# A nanobody against LolB, mutation by mutation

The starting design is a nanobody of 121 residues that sits against the β-strands of LolB, an outer-membrane lipoprotein from Oxalobacteraceae. Every structure and binding outcome here comes from computational prediction, and none has been measured.

Target sequence: MLKKLLPLTLVCLSLSACSTLSSPFSSGAAPSANTVAPYREQVELTGRLNVVYQKDDKPESATVNFNWQQTAQRTDVTLYSPVGSTLATIAVTPREAVLTQSGKAPRSAPDVDTLSAQMLGWSLPVSGLRDWLQGYAVGADGKRFVASPANDSVTTKDGWRLRYVSWQEVGQNAADKTPGALPQPRRIDAERNASAQADAVSLRIVLDPAPSAPAP

Starting nanobody: DVQLVESGGGLVQPGGSLRLSCAASGFTFSDHSMGWFRQAPGKEREFIGAIMGFFGVVYYEVSEKGRFTISRDNSKNTLYLQMNSLRPEDTAVYYCAAISADDGPFRVDYWGQGTLVTVSS

Computed backbone of the complex, before any changes:
Amino acid sequence: MLKKLLPLTLVCLSLSACSTLSSPFSSGAAPSANTVAPYREQVELTGRLNVVYQKDDKPESATVNFNWQQTAQRTDVTLYSPVGSTLATIAVTPREAVLTQSGKAPRSAPDVDTLSAQMLGWSLPVSGLRDWLQGYAVGADGKRFVASPANDSVTTKDGWRLRYVSWQEVGQNAADKTPGALPQPRRIDAERNASAQADAVSLRIVLDPAPSAPAP
Amino acid sequence: DVQLVESGGGLVQPGGSLRLSCAASGFTFSDHSMGWFRQAPGKEREFIGAIMGFFGVVYYEVSEKGRFTISRDNSKNTLYLQMNSLRPEDTAVYYCAAISADDGPFRVDYWGQGTLVTVSS
Repeated sequence: MLKKLLPLTLVCLSLSACSTLSSPFSSGAAPSANTVAPYREQVELTGRLNVVYQKDDKPESATVNFNWQQTAQRTDVTLYSPVGSTLATIAVTPREAVLTQSGKAPRSAPDVDTLSAQMLGWSLPVSGLRDWLQGYAVGADGKRFVASPANDSVTTKDGWRLRYVSWQEVGQNAADKTPGALPQPRRIDAERNASAQADAVSLRIVLDPAPSAPAP
Repeated sequence: DVQLVESGGGLVQPGGSLRLSCAASGFTFSDHSMGWFRQAPGKEREFIGAIMGFFGVVYYEVSEKGRFTISRDNSKNTLYLQMNSLRPEDTAVYYCAAISADDGPFRVDYWGQGTLVTVSS
């Protein structure tokens, strides 16, 4: 079998395309000083999430705390009860998503949003959240959206309506009161109407303040 | 002061329609989820449905599906309940509520005083 040249050329390109969770915002120019910080491929965020969803034709709600650990190759989400018990973990790579509920066998699928709907009863839009948590989105018109207090809502291509309700400053401390600290989203509301493929979901996300700078 | 004031209740014939309104003040209406409840004589207060904050996604108790429509006008701080194809079993006091969905079942932060709907020939 004389296929060494074909596998090298084709497989290398394919493997490169499949090895990252690349964001269109990671290589773009920095936004203006009146907007959120430049997009970071490597970030850790914590906060609280409230979800309203339909279960067996009856609306339900849940409040969870979350940890979000992100690199260019991977997203790890841990959901906790309000008292600190782990409820679920979600790991997303370019190849697959794996969701594990406490006390249950893990499940995997290529589509994390569908997997979370099946296992949790509501869609967690992990792929969108990689951008939205930092104030970035792709709008329904296909254009870049960068959140600011003056430009605080968008409808995404996937039909999510986002509103950046409140803001907080990143990296301030008592010794560094320099004007011009960049706003970080504090509360994000994300809502999607029911469709033929999915039930309605309403998310309220409250982010803890993030550290302003990574370690050298 | 938070106030929720329902209006539009009254007597209506079976098969008729009625639109209830709830005027809200004393809080940021557009950021708050709202709901409708009702209490028939001798029964516990029951949930009809809820409408979420700014974008207004609506969730209904399944037993009310198709006859009732919840809407809001954030520019007027007003919540609405459109009721169609009314039946005598719909006779109740109808309550507007400001709700939180923080922990399991919807929790009511503020209640209105209620408006009576009577469905009778």

Numbering runs sequentially along each chain, with no antibody scheme.

CDR2 supplies much of the contact. Binder F54, F55 and V57 lie on a charged patch that includes target R161, R163 and E191, where D31 of CDR1 adds a salt bridge to R163. Binder M52, Y59 and, from CDR3, F106 gather around target V52. The CDR3 backbone hydrogen-bonds to target N50, S61 and T63, while the framework rests on target D57, K58 and P59.

Each variant is built on the best design so far, called the reference, and is compared with it.

## S30G

Is the S30G variant a stronger or weaker binder than the starting design?

Prediction: Much weaker. S30, in CDR1, has no lasting contact with the target, yet with glycine there the nanobody cannot be placed reliably. The contacts do not explain this, though glycine may make the loop too flexible. S30 stays.

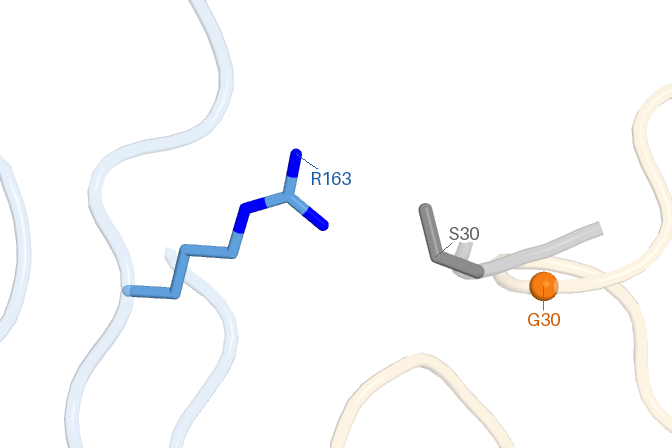
S30G near target R163, with the old side chain in gray, the new residue in orange and the target in blue. The close-ups each come from a single predicted structure, whose polar contacts are dashed; the text counts only contacts that most of the models share.

## I99L

Is binding to the target enhanced by I99L?

Prediction: Yes, enhanced. Neither isoleucine nor leucine at this CDR3 position keeps a contact with LolB, so any explanation is indirect. Moving the side chain's branch one carbon away from the backbone may help the loop settle. L99 joins the reference.

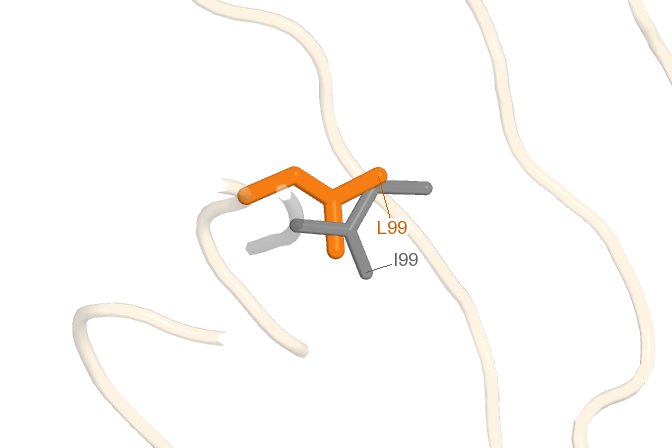
I99L, with no target residue near enough to be drawn.

## F54S

Does F54S reduce the binder's affinity for the target?

Prediction: No, affinity seems to increase greatly. The phenylalanine in CDR2 simply leans on target R163. Serine fits against both R163 and D189 and hydrogen-bonds to each, and the backbone of binder S30 gains a bond to R163 too. A small hydroxyl group, able to donate and accept hydrogen bonds, probably suits this charged pair better than a bulky ring. S54 is carried forward.

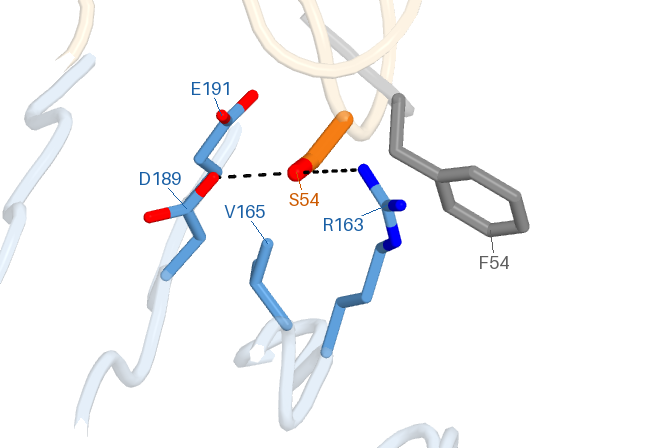
F54S among target R163, V165, D189 and E191.

## Y59L

How would you characterise the binding outcome of Y59L?

Prediction: Severely impaired binding. Y59 in CDR2 lies against target V52, Y53, P59, A200 and S202, with hydrogen bonds to V52 and S202. Leucine keeps the first three neighbours and adds Q54, but loses the bonds and no longer reaches A200 or S202. It seems too short to span the site, and new contacts from binder V57, Y60 and P105 do not compensate. The reference keeps Y59.

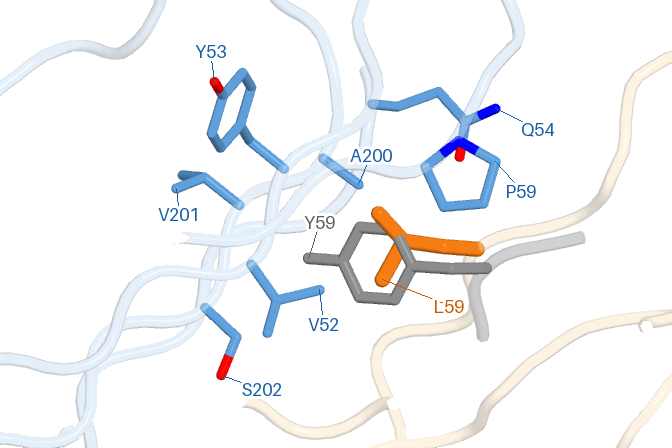
Y59L with target V52, Y53, Q54, P59 and A200 to S202.

## F106H

What does F106H do to affinity for the target?

Prediction: Lowers it sharply. In the reference, F106 of CDR3 covers target V52, P59, E60 and S61, whereas histidine only grazes S61. Its more polar ring is probably a poor partner for the nonpolar valine and proline. The mutation is dropped.

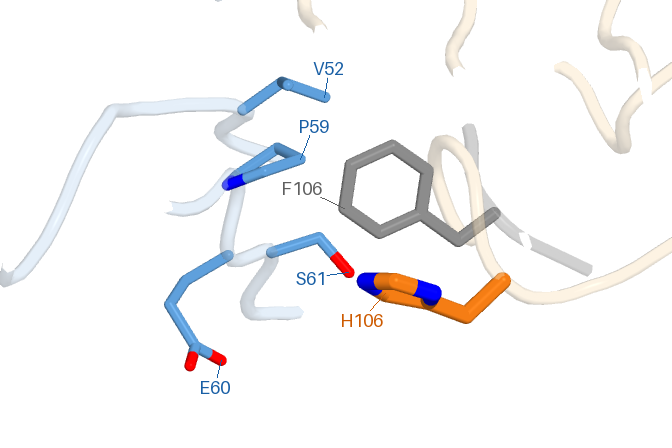
F106H beside target V52, P59, E60 and S61.

## S54K

Is the S54K variant a stronger or weaker binder than the reference?

Prediction: Far weaker. Serine hydrogen-bonds to target R163 and D189, while the lysine variant finds no dependable binding position. Lysine might in principle pair with D189, but it brings a long, positive side chain next to R163, so crowding and repulsion are both plausible. S54 remains.

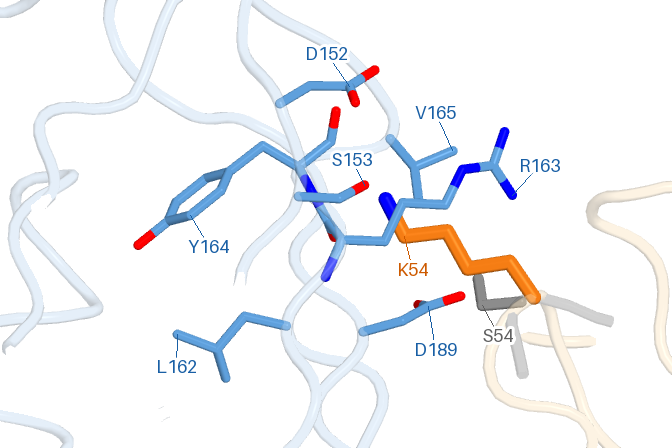
S54K laid onto the reference pose, near target residues including R163, V165 and D189.

## V57Y, Y59F and F106Y

Is binding enhanced by V57Y, Y59F and F106Y together?

Prediction: No, greatly diminished. In the reference, binder V57 touches target E191, while Y59 and F106 share target V52 and P59. The variant's placement is too uncertain for new contacts to be read. It adds bulk at 57, removes a hydroxyl at 59 and adds one at 106, and we cannot separate these effects. None is kept.

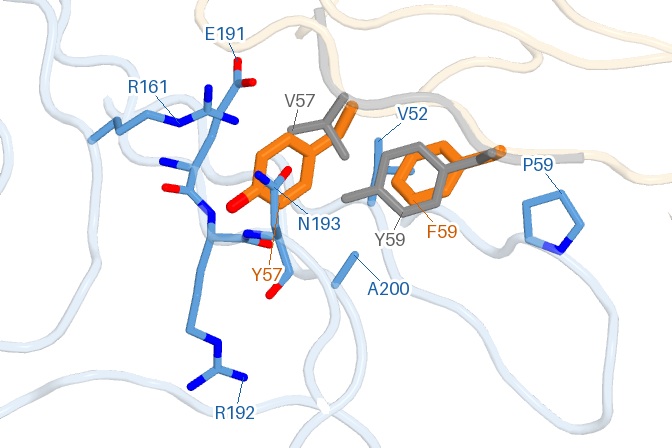
Y59F and V57Y laid onto the reference pose, with target residues including V52, P59, R161 and E191.

## F55M, Y59N and A101P

Does combining F55M, Y59N and A101P reduce affinity?

Prediction: Yes, affinity seems to fall steeply. The nanobody also docks differently. F55 lies along target R161, L162, R163 and E191, but methionine meets target V52 instead. Asparagine at 59 trades the tyrosine's network for a hydrogen bond between its backbone and that of target S61. Binder position 101 goes from brushing target R204 to brushing R48. Losing two aromatic anchors may undo the original arrangement, although no single mutation can be blamed. The reference stands.

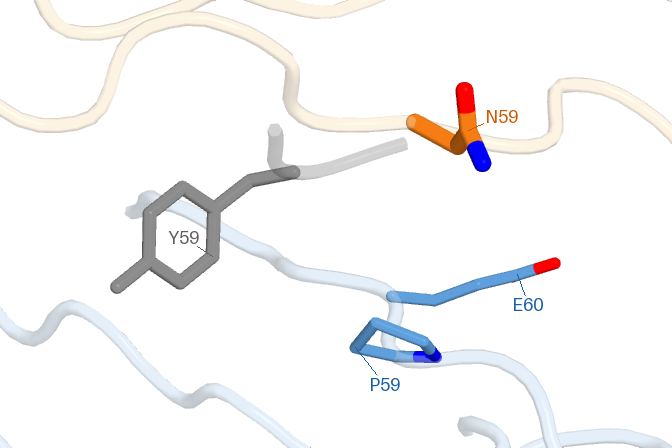
Y59N near target P59 and E60, with the old binder laid onto the new pose.

## M52L

How should we describe binding after M52L?

Prediction: Heavily impaired. M52 of CDR2 nestles among target V52, E191 and S202, and with leucine no convincing complex emerges. Both residues are hydrophobic, so shape is the likelier issue: the flexible, unbranched methionine may fit where a forked side chain cannot. M52 is retained.

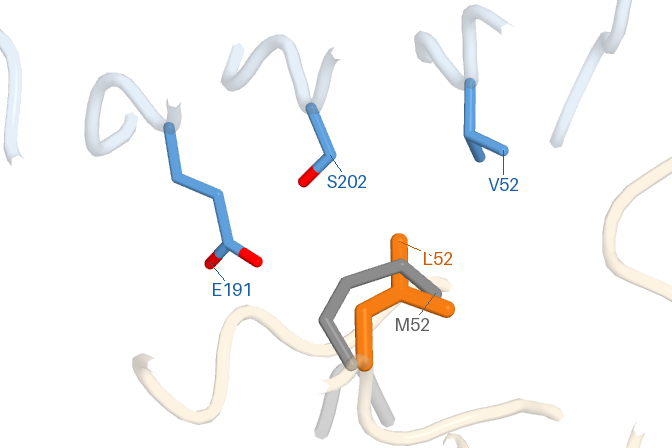
M52L among target V52, E191 and S202.

## V57T, V58T and F106L

What do V57T, V58T and F106L do to affinity?

Prediction: They raise it. V57 only rests against target E191, whereas threonine, similar in shape but carrying a hydroxyl, hydrogen-bonds to target R161 and E191 and adds a backbone bond to E191. Binder position 58 has no persistent target contact before or after. Leucine at 106 holds on to target V52 and S61 but gives up P59 and E60. The new bonds at 57 are an appealing explanation, though no variant isolates them. All three mutations enter the reference.

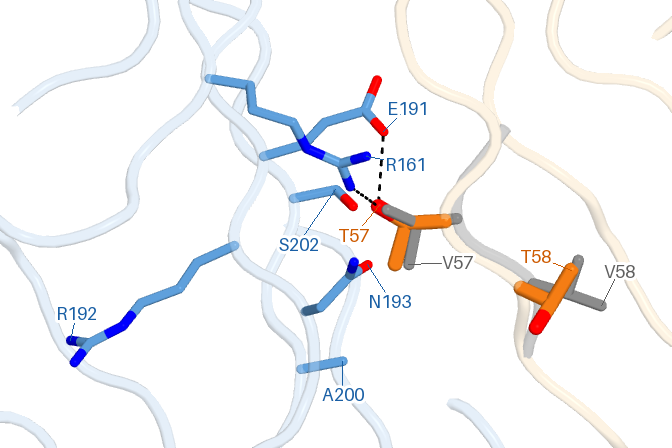
V57T and V58T with target R161, E191, R192, N193, A200 and S202.

## Y59F

Is the variant with Y59F alone a stronger or weaker binder than the reference?

Prediction: Neither, about on par with it. The tyrosine's hydrogen bonds to target V52, V201 and S202 disappear, and binder M52 loses touch with V52. Yet phenylalanine keeps all the tyrosine's packing partners and also lies against target Q54 and V201. Set beside Y59L, this suggests that the ring matters more than its hydroxyl. With nothing gained, Y59 stays.

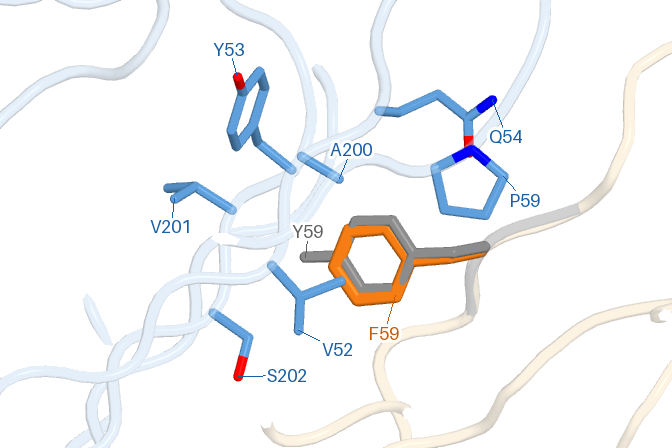
Y59F with target V52, Y53, Q54, P59 and A200 to S202.

## F55H

Does F55H enhance binding to the target?

Prediction: No, binding is much diminished. F55 stretches over target R161, L162, R163 and E191, and its backbone bonds to R161 and E191. With histidine, the nanobody has no well-defined placement. Arginine and glutamate have nonpolar stems beneath their charged tips, and a smaller, more polar ring may cover these poorly. The reference keeps F55.

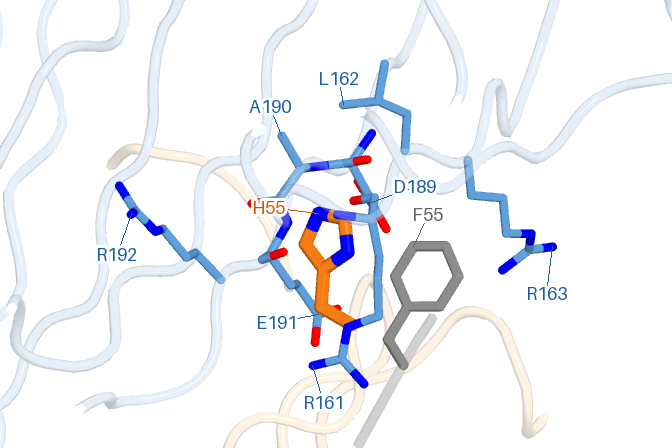
F55H laid onto the reference pose, beside target R161 to R163 and D189 to R192.

## S54Q

Does S54Q reduce the binder's affinity?

Prediction: Yes, affinity seems to decrease. Glutamine still hydrogen-bonds to target R163 and D189, but look at CDR1. Binder S30 loses its bond to R163, and D31 loses both its salt bridge to R163 and its backbone bond to target R187. The longer side chain may push that loop away. Elsewhere, binder F47 and D102 gain contacts, while binder E61 comes close to the like charge of target D57. Serine is retained.

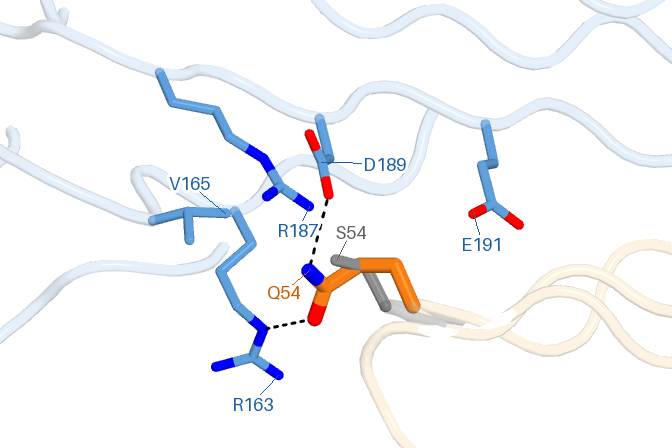
S54Q among target R163, V165, R187, D189 and E191.

## S54L

How would you characterise binding with S54L?

Prediction: Strongly impaired. Leucine still touches target R163 and D189, but its side chain cannot hydrogen-bond to them, and the same CDR1 interactions vanish as with glutamine. It appears to pay for its size without any polar compensation, which would explain the larger loss. S54 stays.

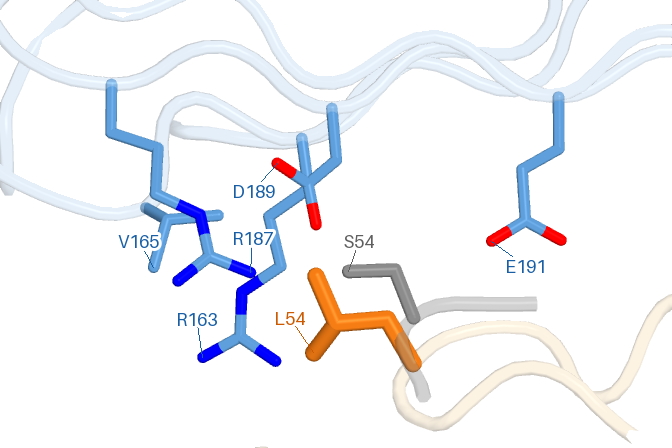
S54L among target R163, V165, R187, D189 and E191.

## S33V, Y59F and G104T

What happens to affinity with S33V, Y59F and G104T?

Prediction: It drops. S33 in CDR1 and G104 in CDR3 lightly touch target R204 and T63 respectively, and their replacements keep no contact. F59 again preserves the ring's packing without the hydrogen bonds. Since Y59F alone is about neutral on this reference, suspicion falls on S33V, G104T or the combination, perhaps because branched side chains alter the loops. The variant is set aside.

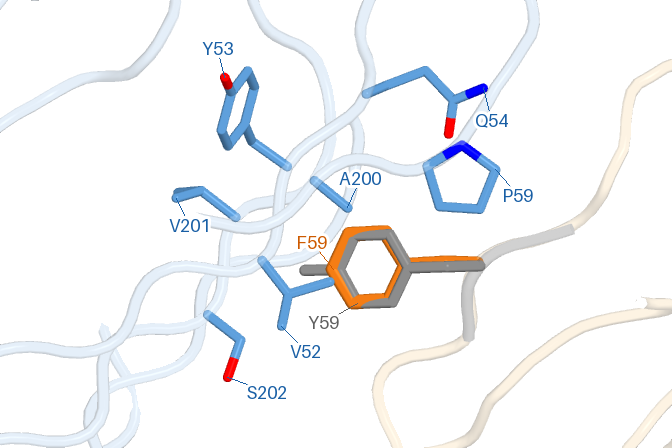
Y59F in this triple variant, with target V52, Y53, Q54, P59 and A200 to S202.

## M52G

Does M52G make a stronger or weaker binder than the reference?

Prediction: A far weaker one. Glycine removes the side chain that lies between target V52, E191 and S202, and no trustworthy docking remains. An empty space or a looser CDR2 could be responsible. Together with M52L, this suggests that the site needs methionine's reach as well as its shape. M52 stays.

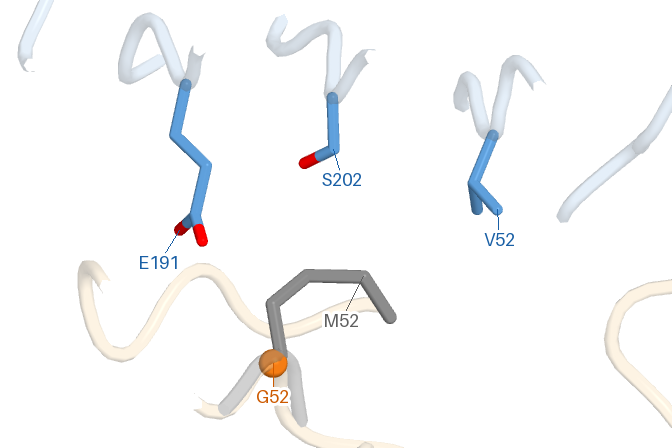
M52G laid onto the reference pose, with target V52, E191 and S202.

## F55W

Is binding enhanced by F55W?

Prediction: No, essentially unaltered. Tryptophan preserves the contacts with target R161, L162, R163 and E191, including the backbone bonds. It also reaches target S153 and hydrogen-bonds to the backbone of R161, with no evident benefit. Phenylalanine apparently supplies enough aromatic surface already, and it remains in the reference.

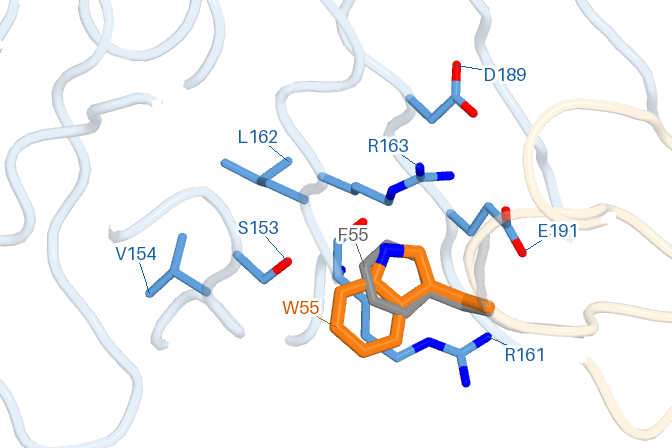
F55W with target S153, V154, R161 to R163, D189 and E191.

## The resulting design

The best design of the series carries F54S, V57T, V58T, I99L and F106L. It is predicted to bind far better than the start, and its interface is modelled with confidence.

Final nanobody: DVQLVESGGGLVQPGGSLRLSCAASGFTFSDHSMGWFRQAPGKEREFIGAIMGSFGTTYYEVSEKGRFTISRDNSKNTLYLQMNSLRPEDTAVYYCAALSADDGPLRVDYWGQGTLVTVSS

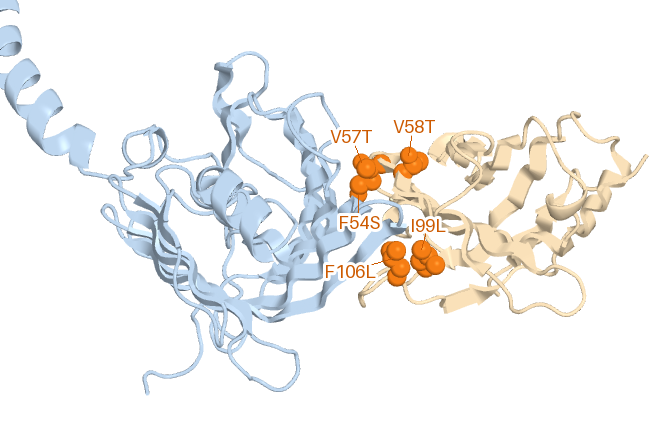
The whole final complex, with the target in pale blue, the binder in pale orange and the side chains that differ from the start as orange spheres.

## What does LolB want from a binder?

The predictions favor an interface carried mainly by CDR2. At the charged patch of target R161, R163, D189 and E191, they favor a small hydrogen-bonding serine at binder position 54, which seems to leave room for CDR1 to engage R163. Beside it, position 55 does best with a large aromatic, phenylalanine or tryptophan. Threonine at 57 suits the same patch, though its support comes only from a combined variant.

Around target V52, P59 and S202, the predictions favor nonpolar side chains of particular shapes: methionine at binder position 52, tyrosine or phenylalanine at 59, and a hydrophobic residue such as leucine or phenylalanine at 106. Away from direct contact, they prefer leucine to isoleucine at 99.

The changes they argue against are glycine at binder positions 30 or 52, leucine at 52 or 59, histidine at 55 or 106, and larger side chains at 54, especially nonpolar or positively charged ones.